The surface this nanobody covered was a mostly helical patch, edged by loops, on a response regulator transcription factor from Tenacibaculum. It offered exposed hydrophobic side chains alongside serines, a threonine and an arginine.

The target sequence: MNDSIEAPIKVEEIVFRKENEERYKSLTCKEKEVFELVIKGNSTKQISEMLFIASNTVSTHRKRIKEKLELFSSSDWFKYAIAFEIPVF

The starting nanobody: DVQLVESGGGLVQPGGSLRLSCAASESVFSGNLMAWYRQGPGEQRELVAVIDPGSSPYYADSVKGRFTISRDNAKNMVYLLMSNLRPEDTAVYYCNRFASDPWGQGTQVTVSS

Predicted complex (target, then binder):
């Protein structure tokens, strides 16, 4: 792992955002809602309770998000959150 | 299979220090961004710090300069050194790979005079 994330952080974020904007826009409103809750550290069970939907529905949304954004690792989730200004902190 | 064990919490006075430890199974730890989260009384869980496999750290503004995240890749361990603790740092602290289930039980940190 290199340290390109640390310096200059805005340039990498801008490039990533431009390259992935169409993928991100392909998320439905519900998928974006689930994405943000996952990023904030909510478990599938917590998201199910918060949104009043079944856990398997949350799992389906997570699967579709992974497919649409091509999320293969925890680093991919983090890169999207940072680049699209989803509150992680 | 998937294991996460947080430890090192306790009761400490304001201004004090604690070092939290996280033992993770290899499947959770290897190659992943690891993170510390916390959940205060009546609050949502929030991200505190992240460390990538190359040991580059990232912090919430509320803890910058006071907390240090580190990892030992050989032992599958993640640490959080907390200094200059404040009452608002009171929470259950959880370790996990970023954006994943399941979660460990966490370790309670209480900052009180």
């Amino acid at each position: 792992m290199n340290d390109s994330i640390e310096a200059p952080i805005k340039v990498e974020e801008i490039v990533f955002r431009k390259e992935n904007e169409e993928r991100y826009k392909s998320l439905t409103c519900k998928e974006k809602e689930v994405f943000e809750l996952v990023i904030k550290g909510n478990s599938t069970k917590q998201i199910s309770e918060m949104l009043f939907i079944a856990s398997n529905t949350v799992s389906t949304h997570r699967k579709r998000i992974k497919e649409k954004l091509e999320l293969f690792s925890s680093s991919d989730w983090f890169k999207y959150a940072i680049a699209f200004e989803i509150p992680v902190f | 299979d998937v294991q996460l064990v947080e430890s090192g919490g306790g009761l400490v006075q304001p201004g004090g220090s604690l070092r939290l430890s996280c033992a993770a199974s290899e499947s959770v730890f290897s190659g992943n961004l690891m993170a510390w989260y916390r959940q205060g009384p009546g609050e949502q869980r929030e991200l505190v710090a992240v460390i990538d496999p190359g040991s580059s750290p990232y912090y919430a503004d509320s803890v910058k300069g006071r907390f240090t995240i580190s990892r030992d890749n050989a032992k599958n361990m993640v640490y959080l050194l907390m200094s200059n603790l404040r009452p608002e740092d009171t929470a259950v602290y959880y370790c996990n790979r970023f954006a994943s289930d399941p979660w460990g039980q966490g370790t309670q940190v209480t900052v009180s005079s």

Every structure and binding outcome here came from computer prediction, not from experiment. Numbering runs sequentially along each chain, with no antibody scheme. Each step mutated the parent sequence, meaning the best binder up to that point.

The first step combined L33R, D52F, F98W and D101V. The binder's L33 had rested against the target's S74, S75 and F78, and F98 against I39, W77 and F78. D52 had no steady partner, while D101 hydrogen-bonded to target T44 and formed a salt bridge with R62. The variant was predicted to bind far less tightly than the parent. It had no reliable placement on the target, so no single cause could be identified, though valine could not have kept that salt bridge.

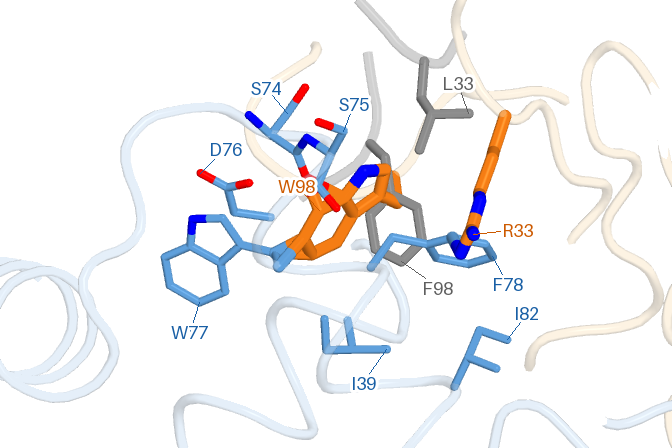
F98W and L33R near target I39, S74, W77 and F78, with old side chains gray, new ones orange and target residues blue. In every panel, a dashed line is a polar contact in that particular model; only those that persist from model to model count as bonds in the text.

Next came G54I and A99Y. G54 in CDR2 had no regular contact, whereas A99 in CDR3 touched the target's W77 and hydrogen-bonded through its backbone to R62. The prediction classed this pair as affinity-lowering. The binding geometry was too uncertain to read, but both mutations added bulk where the loops may have had little room.

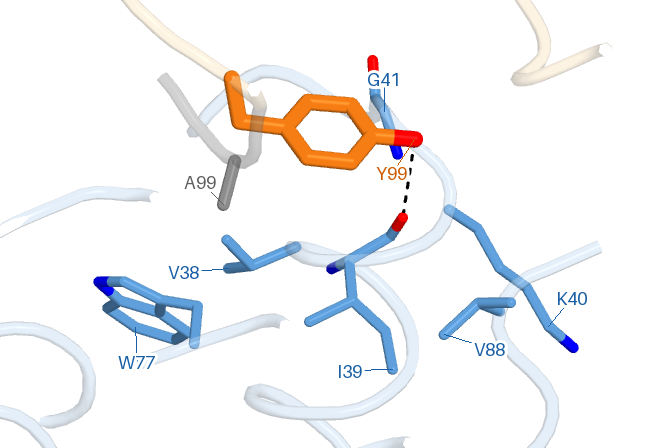
A99Y with target V38, I39 and W77.

The following step made L33Y, S56T, S100Q and D101E. L33 lay against the target's S74, S75 and F78, S56 was free, S100 grazed R62, and D101 held T44 and R62. For predicted binding, the variant was about on par with the parent, which was kept. Y33 still met target S75 and F78, and Q100 reached S74, but E101 only leaned on S43 and the binder's A99 lost its bond to R62. Gains and losses may have cancelled.

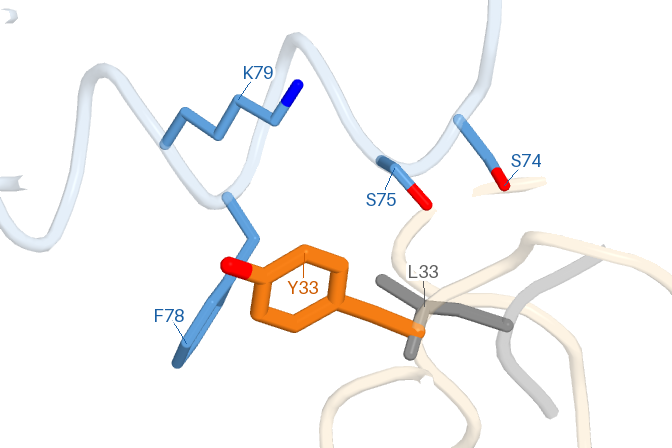
L33Y with target S74, S75 and F78.

L33A and F98L then shrank two side chains that shared the target's F78, with L33 also touching S74 and S75, and F98 touching I39 and W77. Together they helped modelled binding, and this became the parent sequence. The backbone of A33 now bonded to both target serines, and L98 sat against S74 and F78. The binder's Y37 gained a hydrogen bond to the backbone of target I39, although D101 let go of T44. Less bulk plausibly allowed a closer fit.

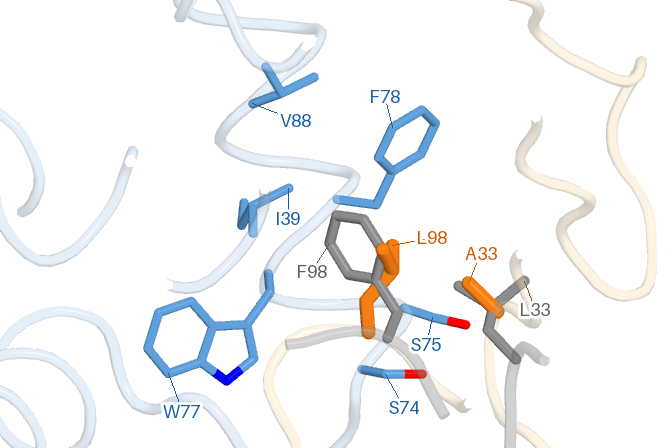
F98L and L33A with target I39, S74, S75, W77 and F78.

On that background came N32Q and the reversion L98F. N32 had hydrogen-bonded to the side chain and backbone of target S74, and L98 touched S74 and F78. The resulting complex was predicted to be tighter, so both mutations were carried forward. Q32 kept the bonds and also reached target S73, while F98 lay among I39, W77, F78, A81 and F89. Longer reach or fuller hydrophobic burial could each explain the gain.

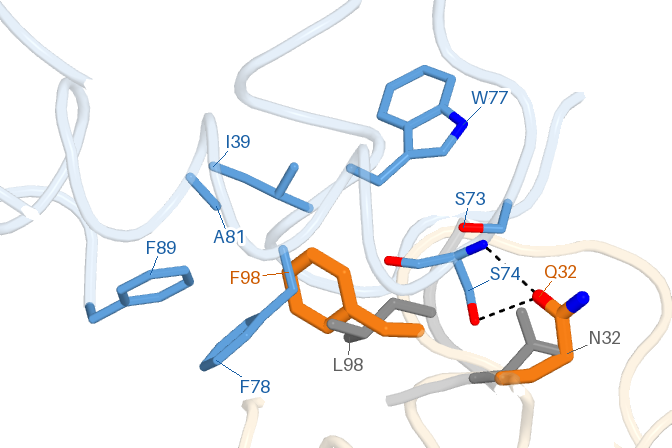
L98F and N32Q with target I39, S73, S74, W77, F78 and F89.

G31N, Q32D, A33D and D101E followed. In CDR1, G31 brushed the target's S75, Q32 engaged S73 and S74, and A33 sat against S74 and S75. D101 contacted S43 and T44. This set came out as strongly affinity-lowering in the prediction, with no dependable binding geometry. My guess is that adjacent carboxylates were costly to bury against uncharged serines.

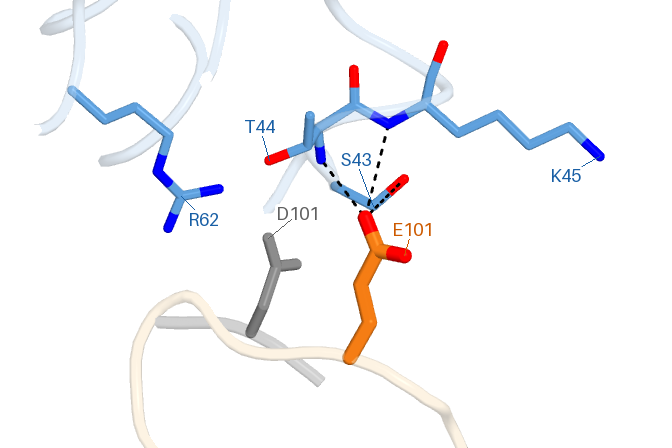
D101E with target S43, T44 and R62.

Another step paired R97N with F98M. R97 only skimmed the target's S74, while F98 filled the hydrophobic patch around W77 and F78. Binding was expected to be far inferior to the parent's. N97 gained a backbone bond to target S74, but M98 retained only I39 and F78. Thinner hydrophobic contact may have mattered, as might a structural role for the arginine.

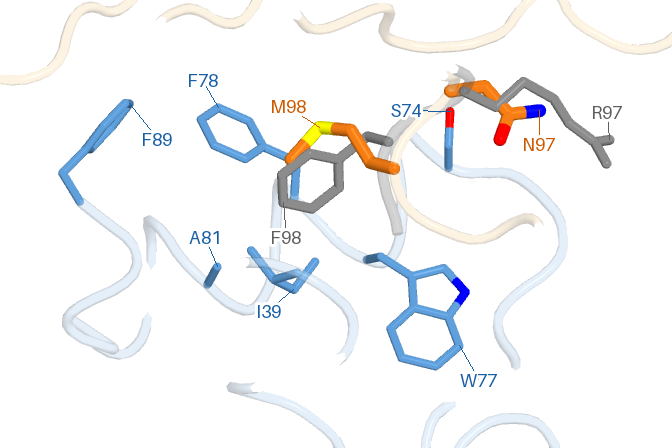
F98M and R97N with target I39, S74, W77 and F78.

Then there were D52H and F98W. In this parent, D52 hydrogen-bonded to the target's S75 and touched F78, and F98 occupied the same hydrophobic patch. The pair hurt predicted binding badly. H52 kept the S75 bond and W98 found much the same neighbors, so their own contacts explained little. However, the binder's Y37 and R45 lost target K40 and G41 respectively, suggesting that added bulk had shifted the framework.

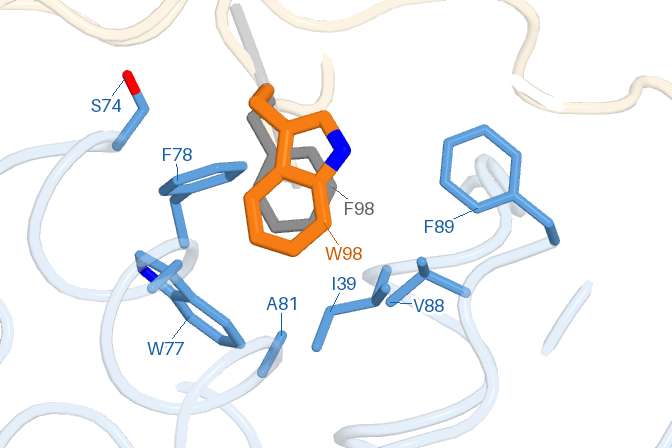
F98W with target I39, W77, F78, A81 and V88.

F98L was next tried with D101E. F98 had spanned the target's I39, W77, F78, A81 and F89, and D101 touched S43 and bonded to T44. The variant was computed to bind about as tightly as the parent and was not adopted. L98 reached only I39 and F78, while E101 kept the T44 bonds and added a salt bridge to R62. The charge pair may have offset the smaller hydrophobic contact.

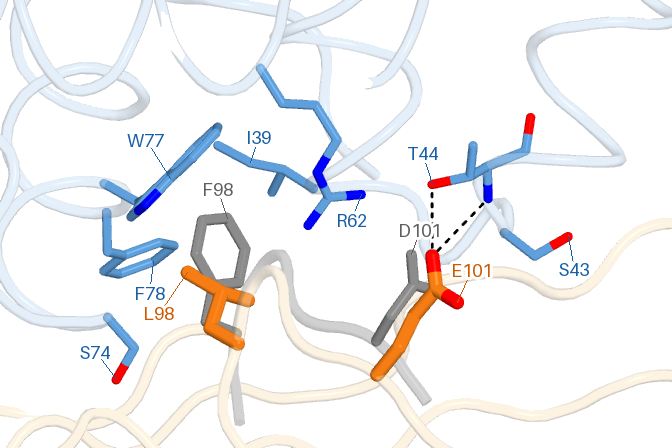
F98L and D101E with target I39, T44, R62 and F78.

G31Y, D52Y, Y58L and D101V went in together. G31 and D52 had been at the target's S75, Y58 lay across F78, I82 and F89, and D101 bonded to T44. The combination was rated, by prediction, as sharply affinity-lowering. The new tyrosines both found target S75, but L58 lost I82, and V101 gave up T44 and only grazed R62. Losing a polar anchor and an aromatic surface probably outweighed the additions.

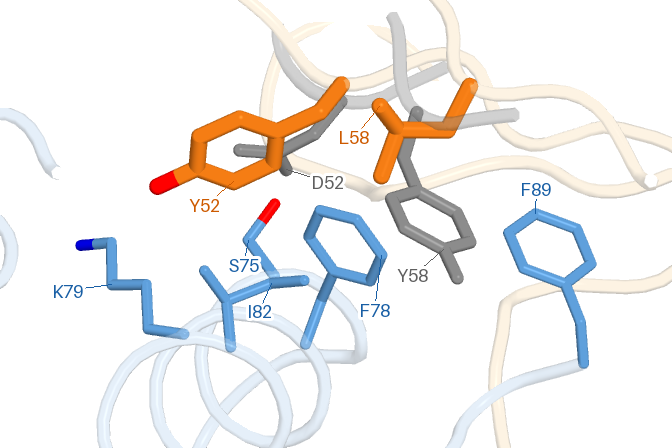
Y58L and D52Y with target S75, F78, K79, I82 and F89.

After that came Q32N and S56I. Q32 touched the target's S73 and bonded to S74, while S56 had no lasting contact. These presumably left the binder inferior to the parent in modelled affinity. N32 kept the S74 bonds but no longer reached S73, and I56 found no partner. That was consistent with glutamine's length being useful, though an exposed isoleucine could also have been the cost.

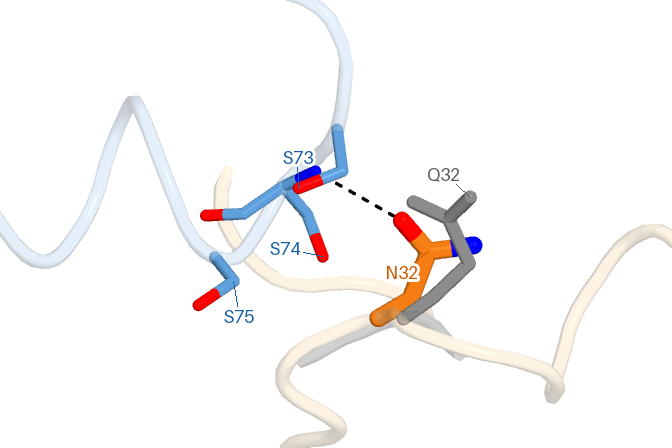
Q32N with target S73, S74 and S75.

The next step combined V28I, G31N, F98L and D101E. V28 made no steady contact, G31 brushed the target's S75, F98 sat in the hydrophobic patch, and D101 bonded to T44. These helped predicted binding and gave a new parent sequence. N31 made a backbone bond to target S73, L98 touched I39, W77 and F78, and E101 held both T44 and R62. Since F98L with D101E had been neutral alone, the gain pointed to the CDR1 pair, more plausibly G31N because I28 still had no partner. Accepting G31N and D101E here also cast more suspicion on Q32D and A33D in the earlier step.

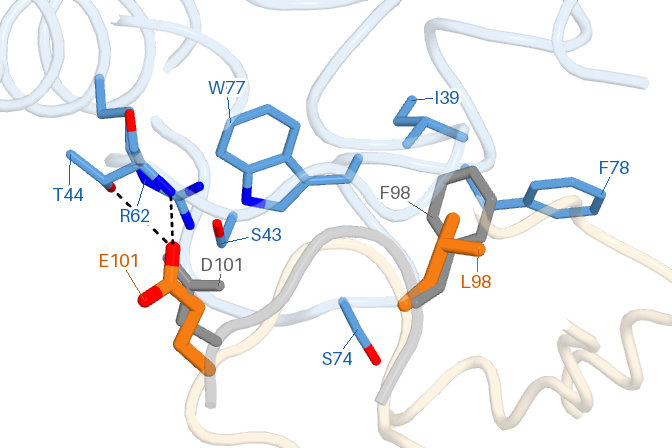
F98L and D101E with target I39, T44, R62, W77 and F78.

D52Y and S55N were then tested in CDR2. D52 bonded to the target's S75 and touched F78, and S55 was unengaged. The complex was predicted to be less tight than the parent's. Y52 lay against target F78 and K79 without the S75 bond, and N55 added no contact. Every variant with a ring at position 52 had fared worse, hinting at a dislike of bulk, although other mutations were always present.

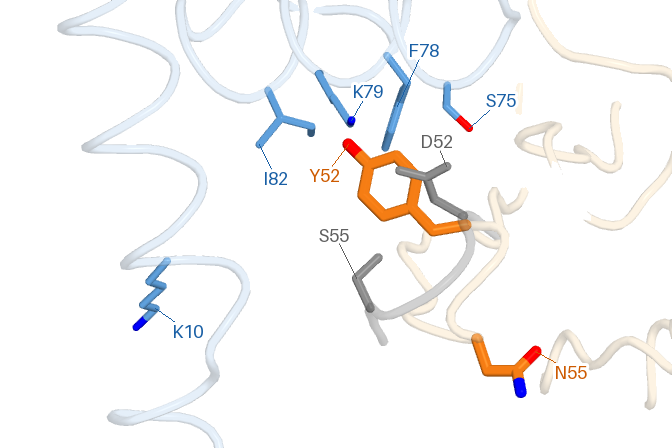
D52Y and S55N with target K10, S75, F78 and K79.

Y58F and A99F came next. Y58 covered the target's F78, I82 and F89 and hydrogen-bonded to E13, while A99 touched W77 and bonded to R62. The prediction marked the pair as heavily affinity-lowering. F58 lost the E13 bond, and F99 gained V38, I39 and F78. Meanwhile the binder's Y37 and R45 lost their hold on target I39, K40 and G41. The ring at 99 may have wedged the framework away, in keeping with the A99Y step.

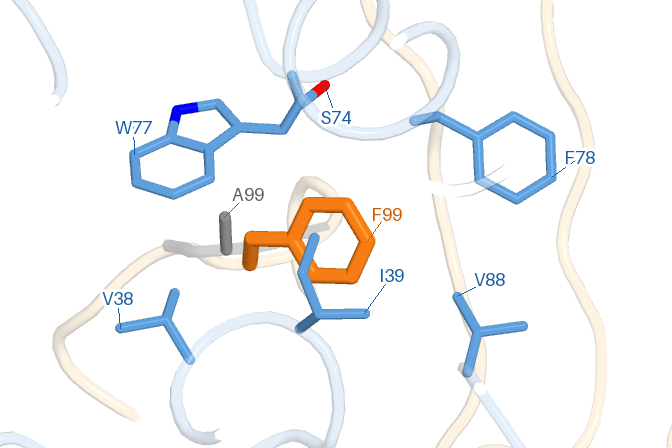
A99F with target V38, I39, W77 and F78.

P57A and A99G followed. P57 had no steady target contact, and A99 still lay against target W77 with its backbone bonded to R62. In expected binding this variant was superior, and it became the parent sequence. G99 kept the R62 bond without touching W77, and A57 remained free. The binder's Y37 settled against target I39 and P53 against S75, while D52 lost S75 and F78, and Y58 lost E13. Extra room or backbone freedom may have improved the seating, but the contacts gave no clear answer.

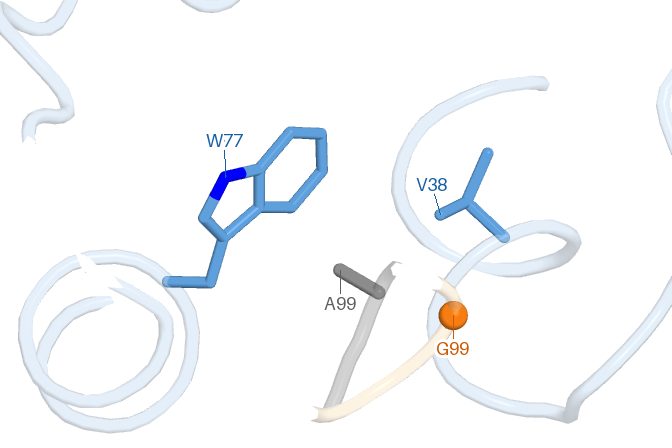
A99G with target V38 and W77.

Then came S56D and L98Q. By now S56 hydrogen-bonded to the target's K10, and L98 rested against S74 and F78. The mutations hurt computed binding severely. D56 hardly met K10 despite its opposite charge, and Q98 kept only F78. The binder's Y37 and Y58 also lost hydrophobic contacts with target I39 and I82. A polar amide was probably a poor match for this greasy patch.

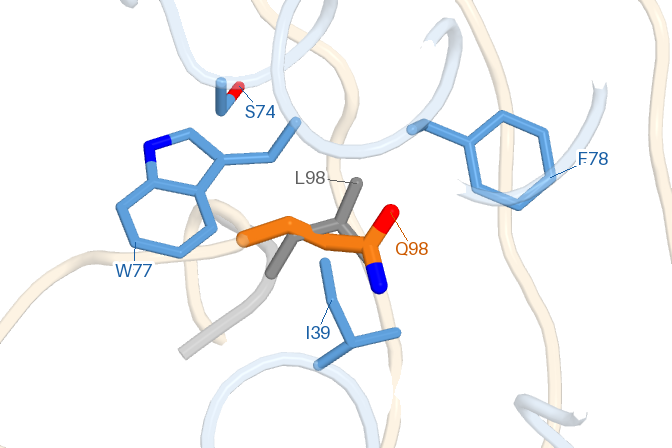
L98Q with target I39, S74, W77 and F78.

L98T and G99D changed the leucine lying against target S74 and F78 and the glycine whose backbone bonded to R62. This variant was predicted to bind less tightly than the parent. T98 bonded to the backbone of target S74 but lost F78. D99 touched S74 and W77 and kept the backbone bond, yet formed no salt bridge with R62. The new polar contact apparently did not repay the lost hydrophobic one.

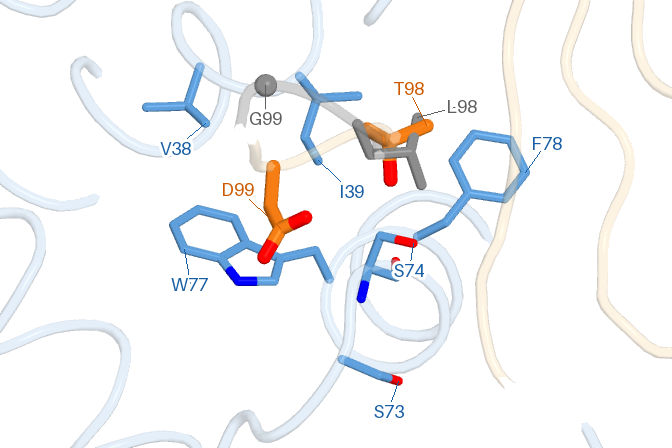
L98T and G99D with target I39, S74, W77 and F78.

The best design was therefore the one from the P57A and A99G step, carrying V28I, G31N, N32Q, L33A, P57A, F98L, A99G and D101E relative to the start. It was predicted to bind far better than the starting nanobody, with a confidently modelled interface.

Its sequence: DVQLVESGGGLVQPGGSLRLSCAASESIFSNQAMAWYRQGPGEQRELVAVIDPGSSAYYADSVKGRFTISRDNAKNMVYLLMSNLRPEDTAVYYCNRLGSEPWGQGTQVTVSS

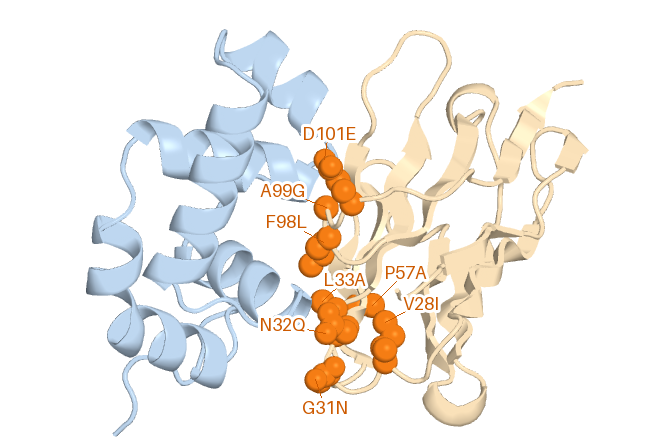
The whole final complex, with the target pale blue, the binder pale orange and side chains that differ from the start as orange spheres.

The predictions favored covering the target's F78 and neighboring I82, V88 and F89 with the binder's L47, V50, Y58, A60 and a leucine or phenylalanine at 98. Along target S73 to S75, they favored neutral amides at binder positions 31 and 32 and a small alanine at 33, with much of the bonding done by backbone. They also favored an acid at 101, where glutamate could hold both target T44 and R62, and glycine or alanine at 99. Framework Y37, R45 and W103 completed the interface against target I39 to G41.

Since mutations always came in groups, the things to avoid were patterns rather than isolated effects. The predictions disfavored variants with rings at binder positions 52 or 99, tryptophan, methionine or polar side chains at 98, charges at 32 or 33, and valine at 101.